# A nanobody against a Deinococci plasmid stabilization protein

The binder covers a surface formed by a strand near the target's N-terminus, the loop and helices that follow it, and neighbouring strands from later in the chain. The target is a plasmid stabilization system protein from Deinococci, and the binder is a nanobody (VHH). All structures and binding effects described here are computed, and none has been measured.

Target sequence: MAYTLAISKRVGKDMAGLPKEARERIIEKLKELANEPFAPGTIKLKGEASYRVRVGDYRIVFDVDTKTQTITVLAVGDRKDIYKR

Starting nanobody: QVQLVESGGGLVQPGGSLRLSCAASRSLDSDNTMGWYRQAPGKERESVASHIFGDFTVYADSVKGRFTISRDNAKNTVYLQMNSLKPEDTAVYYCTTLDARRRRISWGQGTQVTVSS

The two are predicted to dock like this:
């Protein structure tokens, strides 16, 4: 069952700035999450709907709302850049 | 507030094609997701197709290869090309937008698609 992906303006700009290969891998991972957000490799973070997955050296942080079948992408970036904040 | 108006639904035989359109009352060049949901009688609504940006599209498995979502930003319009239609595609189809920051879905009025011989 497909979930709807919501991607904020900031996350969209961050994705546009990635190397083409990395962006394509992240897009494919997001498509997989849309069909199975809780597949193996999804790790729950603090907060009930906040999760992360890895894509090579990158991570995707997202929320899941099962009632509206919506995945909201909160952050995408290099593992070291996400944690430097 | 955005208003969404769907058109292009109708009665079609199995194997036929329809093209749905959804005109928005304002610019859609923000990073909101545009999409289509459908609801058959007695069933829960389901996401059919979403367009986010560029070539980033997502389809339900049941429609992959048959349906194509597209977007014309100059006309503030999103389309759903539906090919190889099957009776199980019969539903009311709703155009949607999704506000990522507010996690809110805006809905159109819906357009009926009926696939029957």
């Amino acid at each position: 069952m497909a979930y709807t992906l919501a991607i904020s303006k900031r996350v969209g700009k961050d994705m546009a700035g990635l190397p083409k290969e990395a962006r394509e891998r992240i897009i494919e991972k997001l498509k997989e999450l849309a069909n199975e957000p809780f597949a193996p490799g999804t790790i729950k973070l603090k907060g009930e709907a906040s999760y992360r997955v890895r894509v090579g050296d990158y991570r995707i942080v997202f929320d899941v709302d099962t009632k509206t079948q919506t995945i909201t992408v909160l952050a995408v970036g290099d593992r070291k850049d996400i944690y430097k904040r | 507030q955005v208003q969404l108006v769907e058109s292009g639904g109708g009665l079609v035989q199995p194997g036929g094609s329809l093209r749905l359109s959804c005109a928005a009352s304002r610019s859609l060049d923000s990073d909101n997701t545009m999409g289509w949901y459908r609801q058959a009688p007695g069933k829960e609504r389901e996401s059919v197709a979403s367009h986010i940006f560029g070539d980033f599209t997502v389809y339900a498995d049941s429609v992959k290869g048959r349906f194509t979502i597209s977007r014309d930003n100059a006309k503030n319009t999103v389309y759903l090309q539906m090919n190889s239609l099957k009776p199980e595609d019969t539903a009311v189809y709703y155009c949607t937008t999704l506000d990522a920051r507010r996690r809110r879905i805006s809905w159109g009025q819906g357009t009926q698609v009926t696939v029957s011989s």

Numbering runs sequentially along each chain, without an antibody scheme. At the start, the binder's CDR1 hydrogen-bonds to the backbone of target Leu5 and Lys9. CDR2 covers hydrophobic target residues including Ile7, Met15 and Ile27, while CDR3 reaches target Ala6 and Asp63.

## CDR2 and the target's N-terminus

The first design has isoleucine in place of Ser50, and predicted affinity increases greatly. Serine only grazes target Thr4, whereas isoleucine lies against Met1, Thr4 and Leu5, probably burying more nonpolar surface. Binder Ser47 also gains a backbone hydrogen bond with target Met1, although binder Tyr37 loses its bond to Thr4. This design becomes the running best.

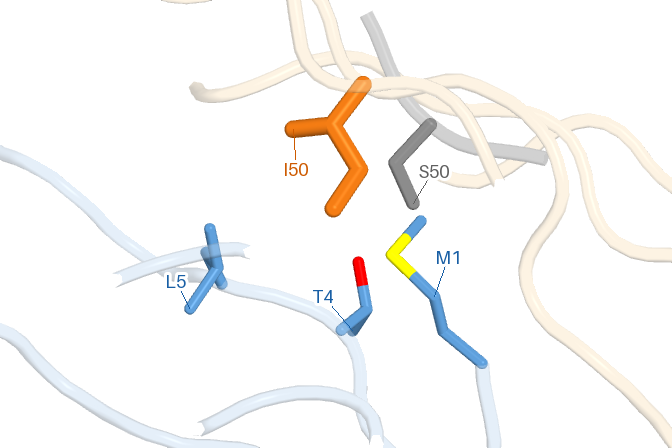
Isoleucine (orange) in place of Ser50 (gray), with target Met1, Thr4 and Leu5 in blue. The close-ups each come from a single predicted structure, whose polar contacts are dashed; the description keeps to bonds found in a majority of the models.

## The CDR loops around target Ala6 to Lys13

With asparagine in place of Asp31 in CDR1, predicted affinity is essentially unchanged. Both residues hydrogen-bond to the backbone of target Lys9, an interaction that needs no negative charge. The running best keeps Asp31.

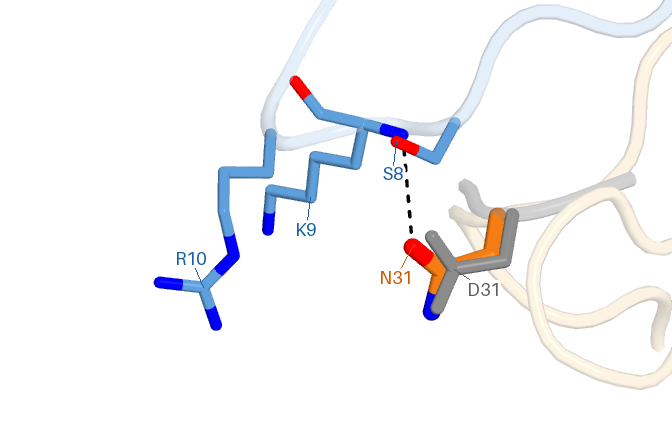
Asparagine in place of Asp31, beside target Ser8, Lys9 and Arg10.

Methionine in place of Ala100 in CDR3 gives a much poorer predicted binder. Alanine touches target Ala6, and methionine extends to Ile7 and Ser8 too, while binder Phe56 loses contact with target Ala16. The long side chain may fit badly against the strand and loop despite touching more of them.

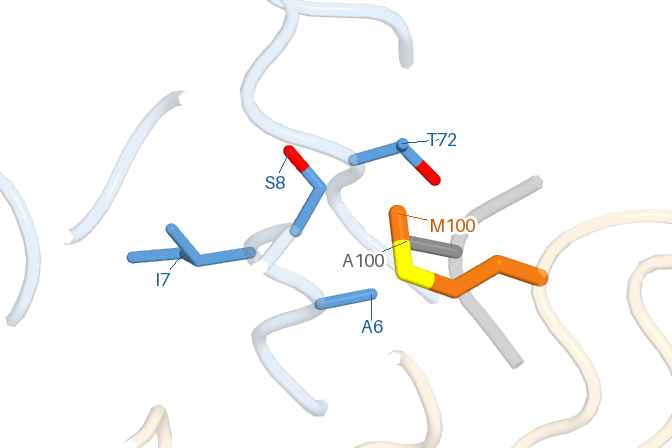
Methionine in place of Ala100, with target Ala6, Ile7, Ser8 and Thr72.

A design with alanine in place of Ser30 scores about level with the running best. Alanine rests against target Lys9, which serine only brushes, but this small contact seems to add little, and the edit is not kept.

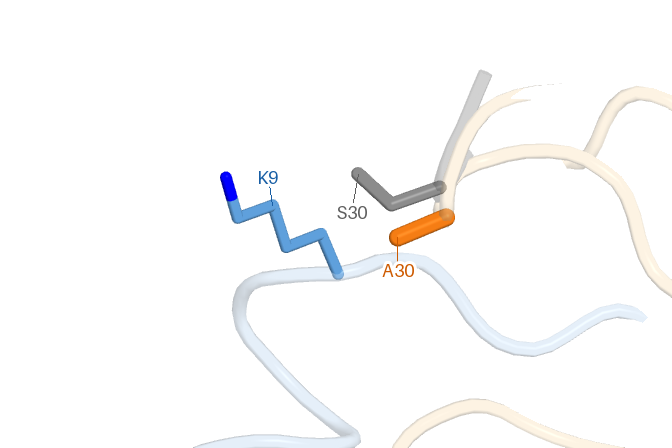
Alanine in place of Ser30, next to target Lys9.

Tyrosine in place of Ser30 has a strongly negative predicted effect. The binder can no longer be placed reliably on the target, so there are no new contacts to compare. One possibility is that the space beside target Lys9 cannot take an aromatic ring.

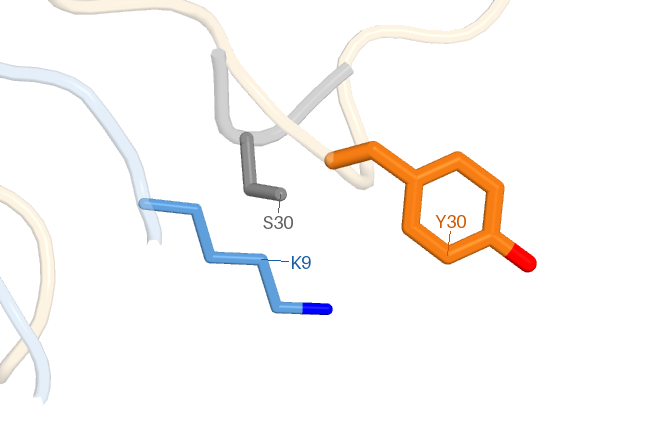
Tyrosine in place of Ser30, next to target Lys9.

Tryptophan in place of Phe53 in CDR2 leaves predicted affinity about where it is. Either ring lies on the target helix across Lys9, Gly12 and Lys13, where glycine's lack of a side chain plausibly leaves room for a flat group. Phe53 stays.

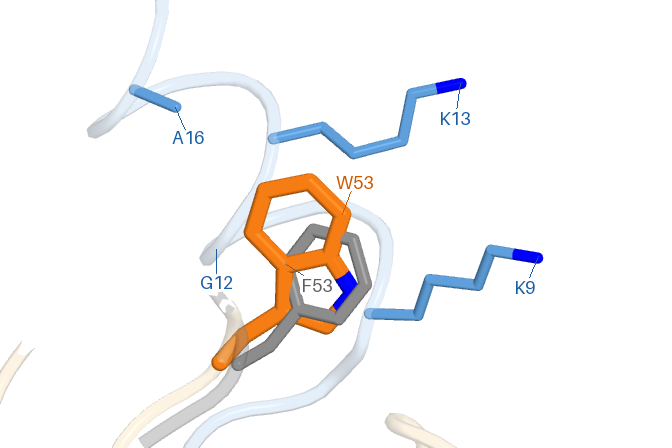
Tryptophan in place of Phe53, with target Lys9, Gly12, Lys13 and Ala16.

The next design combines asparagine in place of Asp31 with isoleucine in place of Phe53, and it scores far below the running best. Its binding position is uncertain. Since the asparagine is neutral alone, suspicion falls on isoleucine, whose branched shape may cover the helix less well than a ring.

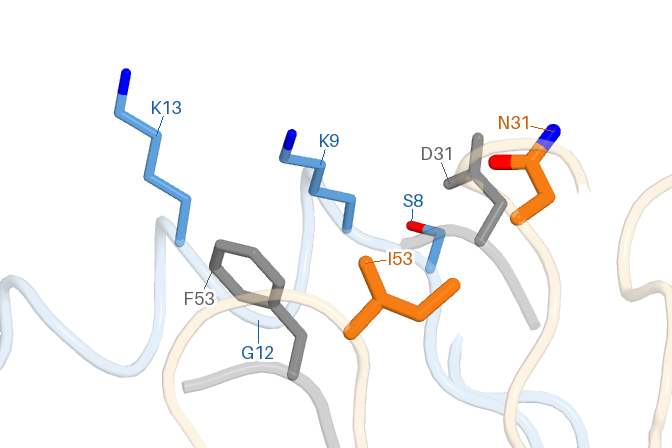
Isoleucine in place of Phe53 and asparagine in place of Asp31, with target Ser8, Lys9, Gly12 and Lys13.

## Polar contacts around target Asp63 and Lys9

With serine in place of Thr33 and methionine in place of Arg103, predicted affinity decreases sharply. In the running best, Thr33 hydrogen-bonds to the backbone of target Ile7, and Arg103 forms a salt bridge with target Asp63 while touching Thr72. The edited design yields no dependable complex. Methionine cannot make that bridge, but the two edits' effects cannot be separated here.

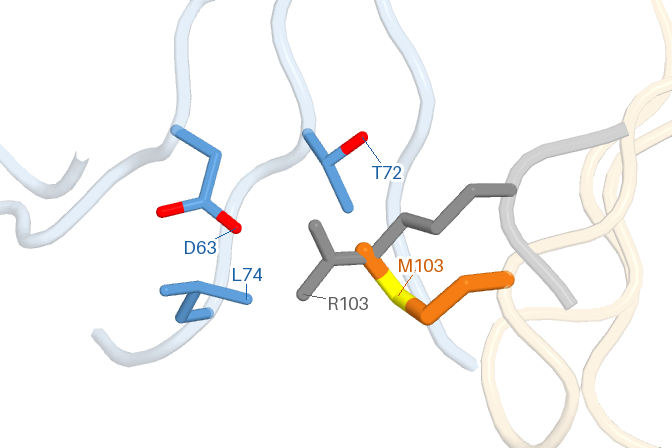
Methionine in place of Arg103, near target Asp63, Thr72 and Leu74.

Aspartate in place of Arg103, as a single edit, also scores far below the running best. The model does not settle on a binding position. A negative charge replaces the positive partner of target Asp63, probably turning attraction into repulsion.

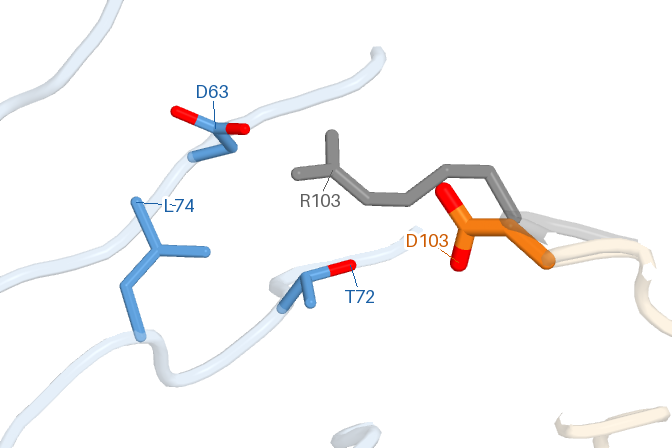
Aspartate in place of Arg103, near target Asp63, Thr72 and Leu74.

Aspartate in place of Ser30, together with asparagine in place of Asp31, gives a better predicted binder. Asp30 lies against target Lys9 and forms a salt bridge with it. Asn31 keeps the backbone hydrogen bond to Lys9 and also touches target Ser8. Asparagine alone makes no difference, so Asp30 is the likelier source of the gain, though the two may cooperate. Both edits join Ile50 in the running best.

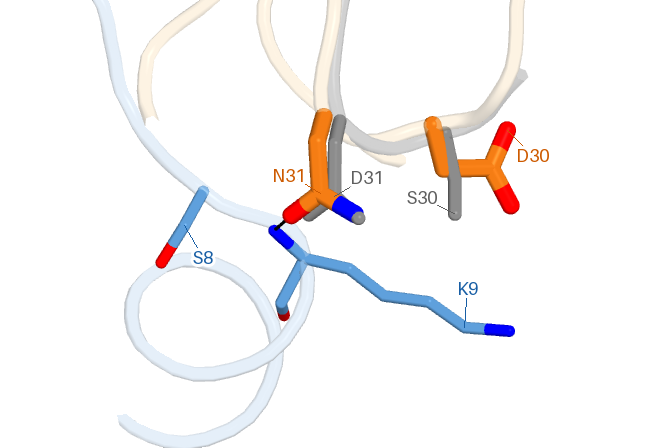
Aspartate in place of Ser30 and asparagine in place of Asp31, with target Ser8 and Lys9.

## The target's strands and the start of its first helix

The predicted effect of valine in place of Ala100 is neutral. In this background, both residues contact target Ala6, Ile7 and Ser8. Taken with the methionine result, this suggests that the site accepts compact side chains more readily than long ones. Ala100 is retained.

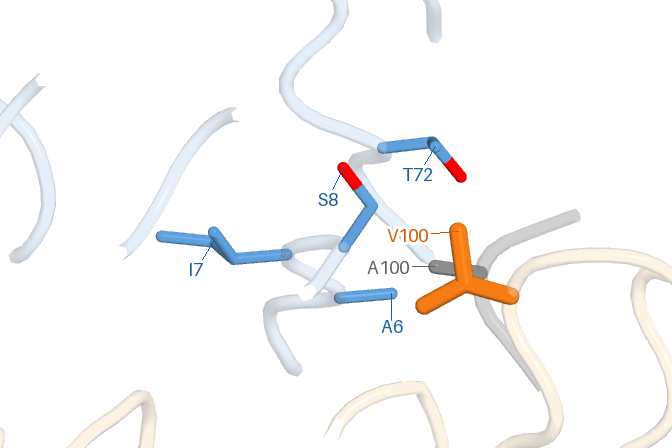
Valine in place of Ala100, with target Ala6, Ile7, Ser8 and Thr72.

With leucine in place of Ile50, predicted affinity decreases. Leucine still meets target Met1, Thr4 and Leu5, but binder Val58 loses its contact with Leu5. The two side chains are isomers, so shape apparently matters here as well as hydrophobicity.

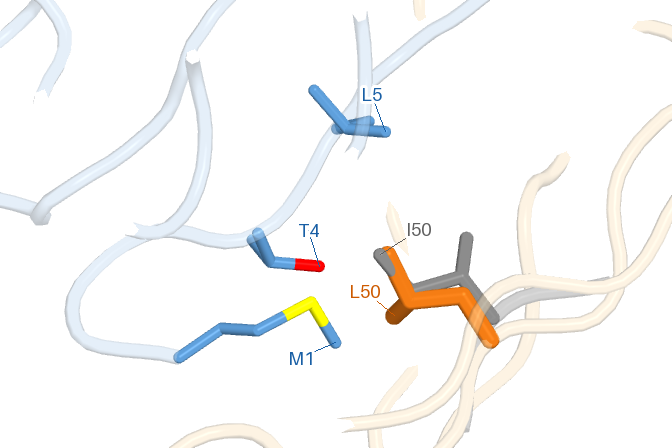
Leucine in place of Ile50, with target Met1, Thr4 and Leu5.

Threonine in place of Asp30 makes a poorer predicted binder. The salt bridge and packing with target Lys9 disappear, and threonine finds no lasting contact of its own. Binder Arg103 also loses touch with target Thr72. The result supports a role for negative charge at position 30.

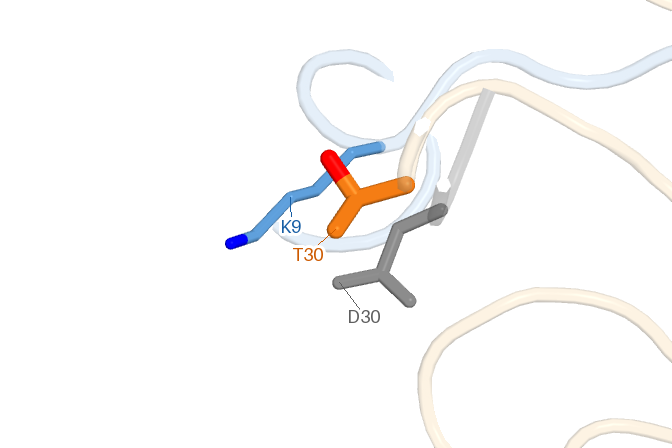
Threonine in place of Asp30, next to target Lys9.

For phenylalanine in place of Arg103, the predicted effect is strongly negative. No trustworthy arrangement of the complex emerges. A ring offers bulk but cannot pair with target Asp63, which again points to arginine's charge as the useful feature.

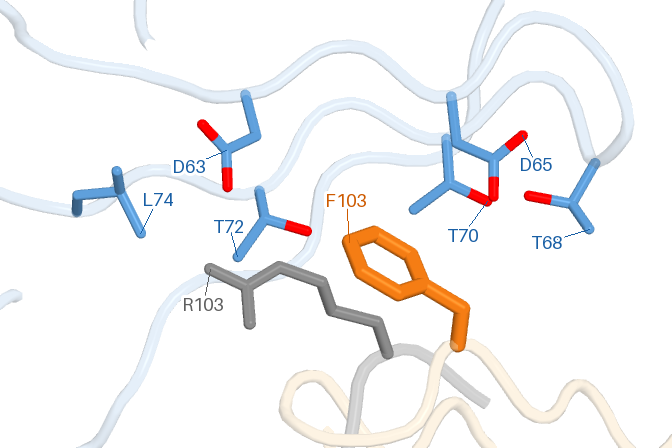
Phenylalanine in place of Arg103, with target Asp63, Asp65, Thr68, Thr70, Thr72 and Leu74.

## CDR2 and the patch around target Ile7, Met15 and Ile27

A design with valine in place of Thr57 scores above the running best. The edit swaps a hydroxyl for a methyl group, yet both residues only skim target Ile27, and binder Val58 loses contact with target Leu5. The contacts do not explain the gain. Val57 is carried forward.

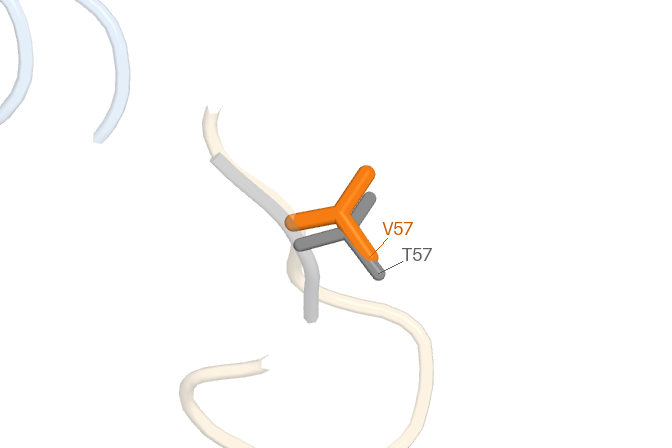
Valine in place of Thr57, with no target residue near enough to draw.

With valine in place of Ile52 and leucine in place of Arg101, predicted affinity decreases. Val52 keeps the contact with target Ile7, and Leu101 grazes target Ser8, whereas arginine has no stable partner. Binder Thr33 moves its hydrogen bond from the backbone of target Ile7 to that of Leu5, and binder Phe53 loses target Lys9 and Lys13. This suggests that the binder shifts on the surface.

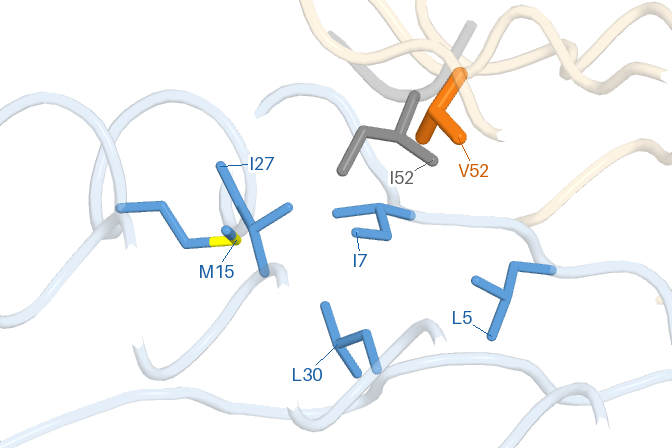
Valine in place of Ile52, with target Leu5, Ile7, Met15, Ile27 and Leu30.

Leucine in place of Phe56 gives a far poorer predicted binder. The ring spans target Met15, Ala16, Arg23 and Ile27, while leucine reaches only Met15 and Arg23. Binder Asn31 and Ser47 also lose their hydrogen bonds to the target backbone, and new polar contacts elsewhere do not compensate. Leucine is probably too small to fill this space between the helices.

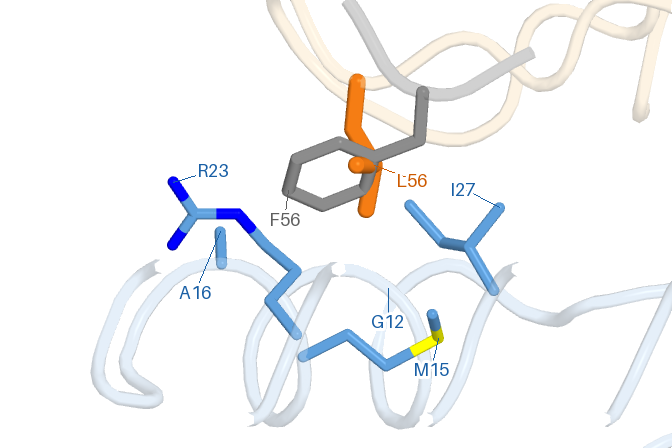
Leucine in place of Phe56, with target Gly12, Met15, Ala16, Arg23 and Ile27.

On its own, valine in place of Ile52 scores far below the running best. Contact with target Ile7 remains, but binder Thr33 again switches to target Leu5, and binder Phe53 again loses both lysines. Shortening this side chain by one carbon thus seems enough to shift the interface. The milder loss in the paired design suggests that Leu101 offsets part of the cost.

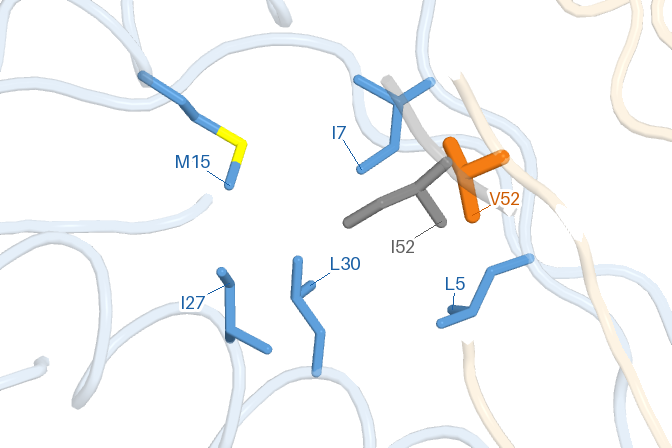
Valine in place of Ile52, among target Leu5, Ile7, Met15, Ile27 and Leu30.

## The whole interface

The best design overall carries Asp30, Asn31, Ile50 and Val57. It is a far better predicted binder than the starting nanobody, and its interface is modelled with moderate confidence.

Final nanobody: QVQLVESGGGLVQPGGSLRLSCAASRSLDDNNTMGWYRQAPGKERESVAIHIFGDFVVYADSVKGRFTISRDNAKNTVYLQMNSLKPEDTAVYYCTTLDARRRRISWGQGTQVTVSS

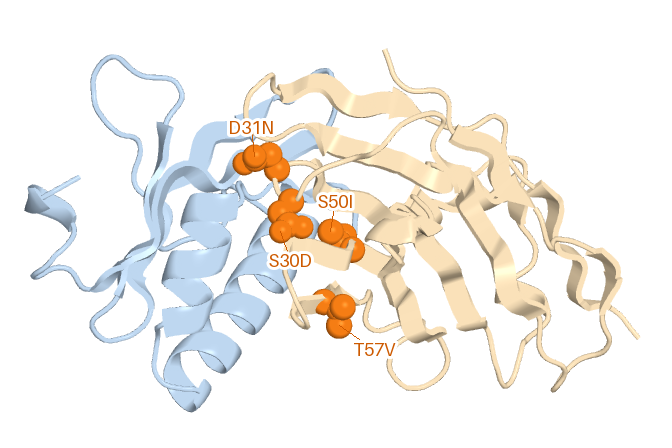
The final complex, with the target pale blue, the binder pale orange and the side chains that differ from the start as orange spheres.

The predictions favor closely fitted hydrophobic side chains in CDR2: isoleucine at 50 against target Met1, Thr4 and Leu5, isoleucine at 52 against Ile7, and phenylalanine at 56 between the helices. Position 53 suits phenylalanine or tryptophan over target Gly12. Valine is preferred to threonine at 57, for reasons that remain unclear.

Around this core, they favor arginine at binder position 103 opposite target Asp63, and aspartate at 30 beside target Lys9, although the final model shows only packing for the latter pair. Binder Asn31 and Thr33 supply hydrogen bonds to the target backbone. The predictions argue against removing the positive charge at 103, placing a bulky ring at 30 or a long side chain at 100, changing the branching at 50, and shrinking the side chains at 52, 53 or 56.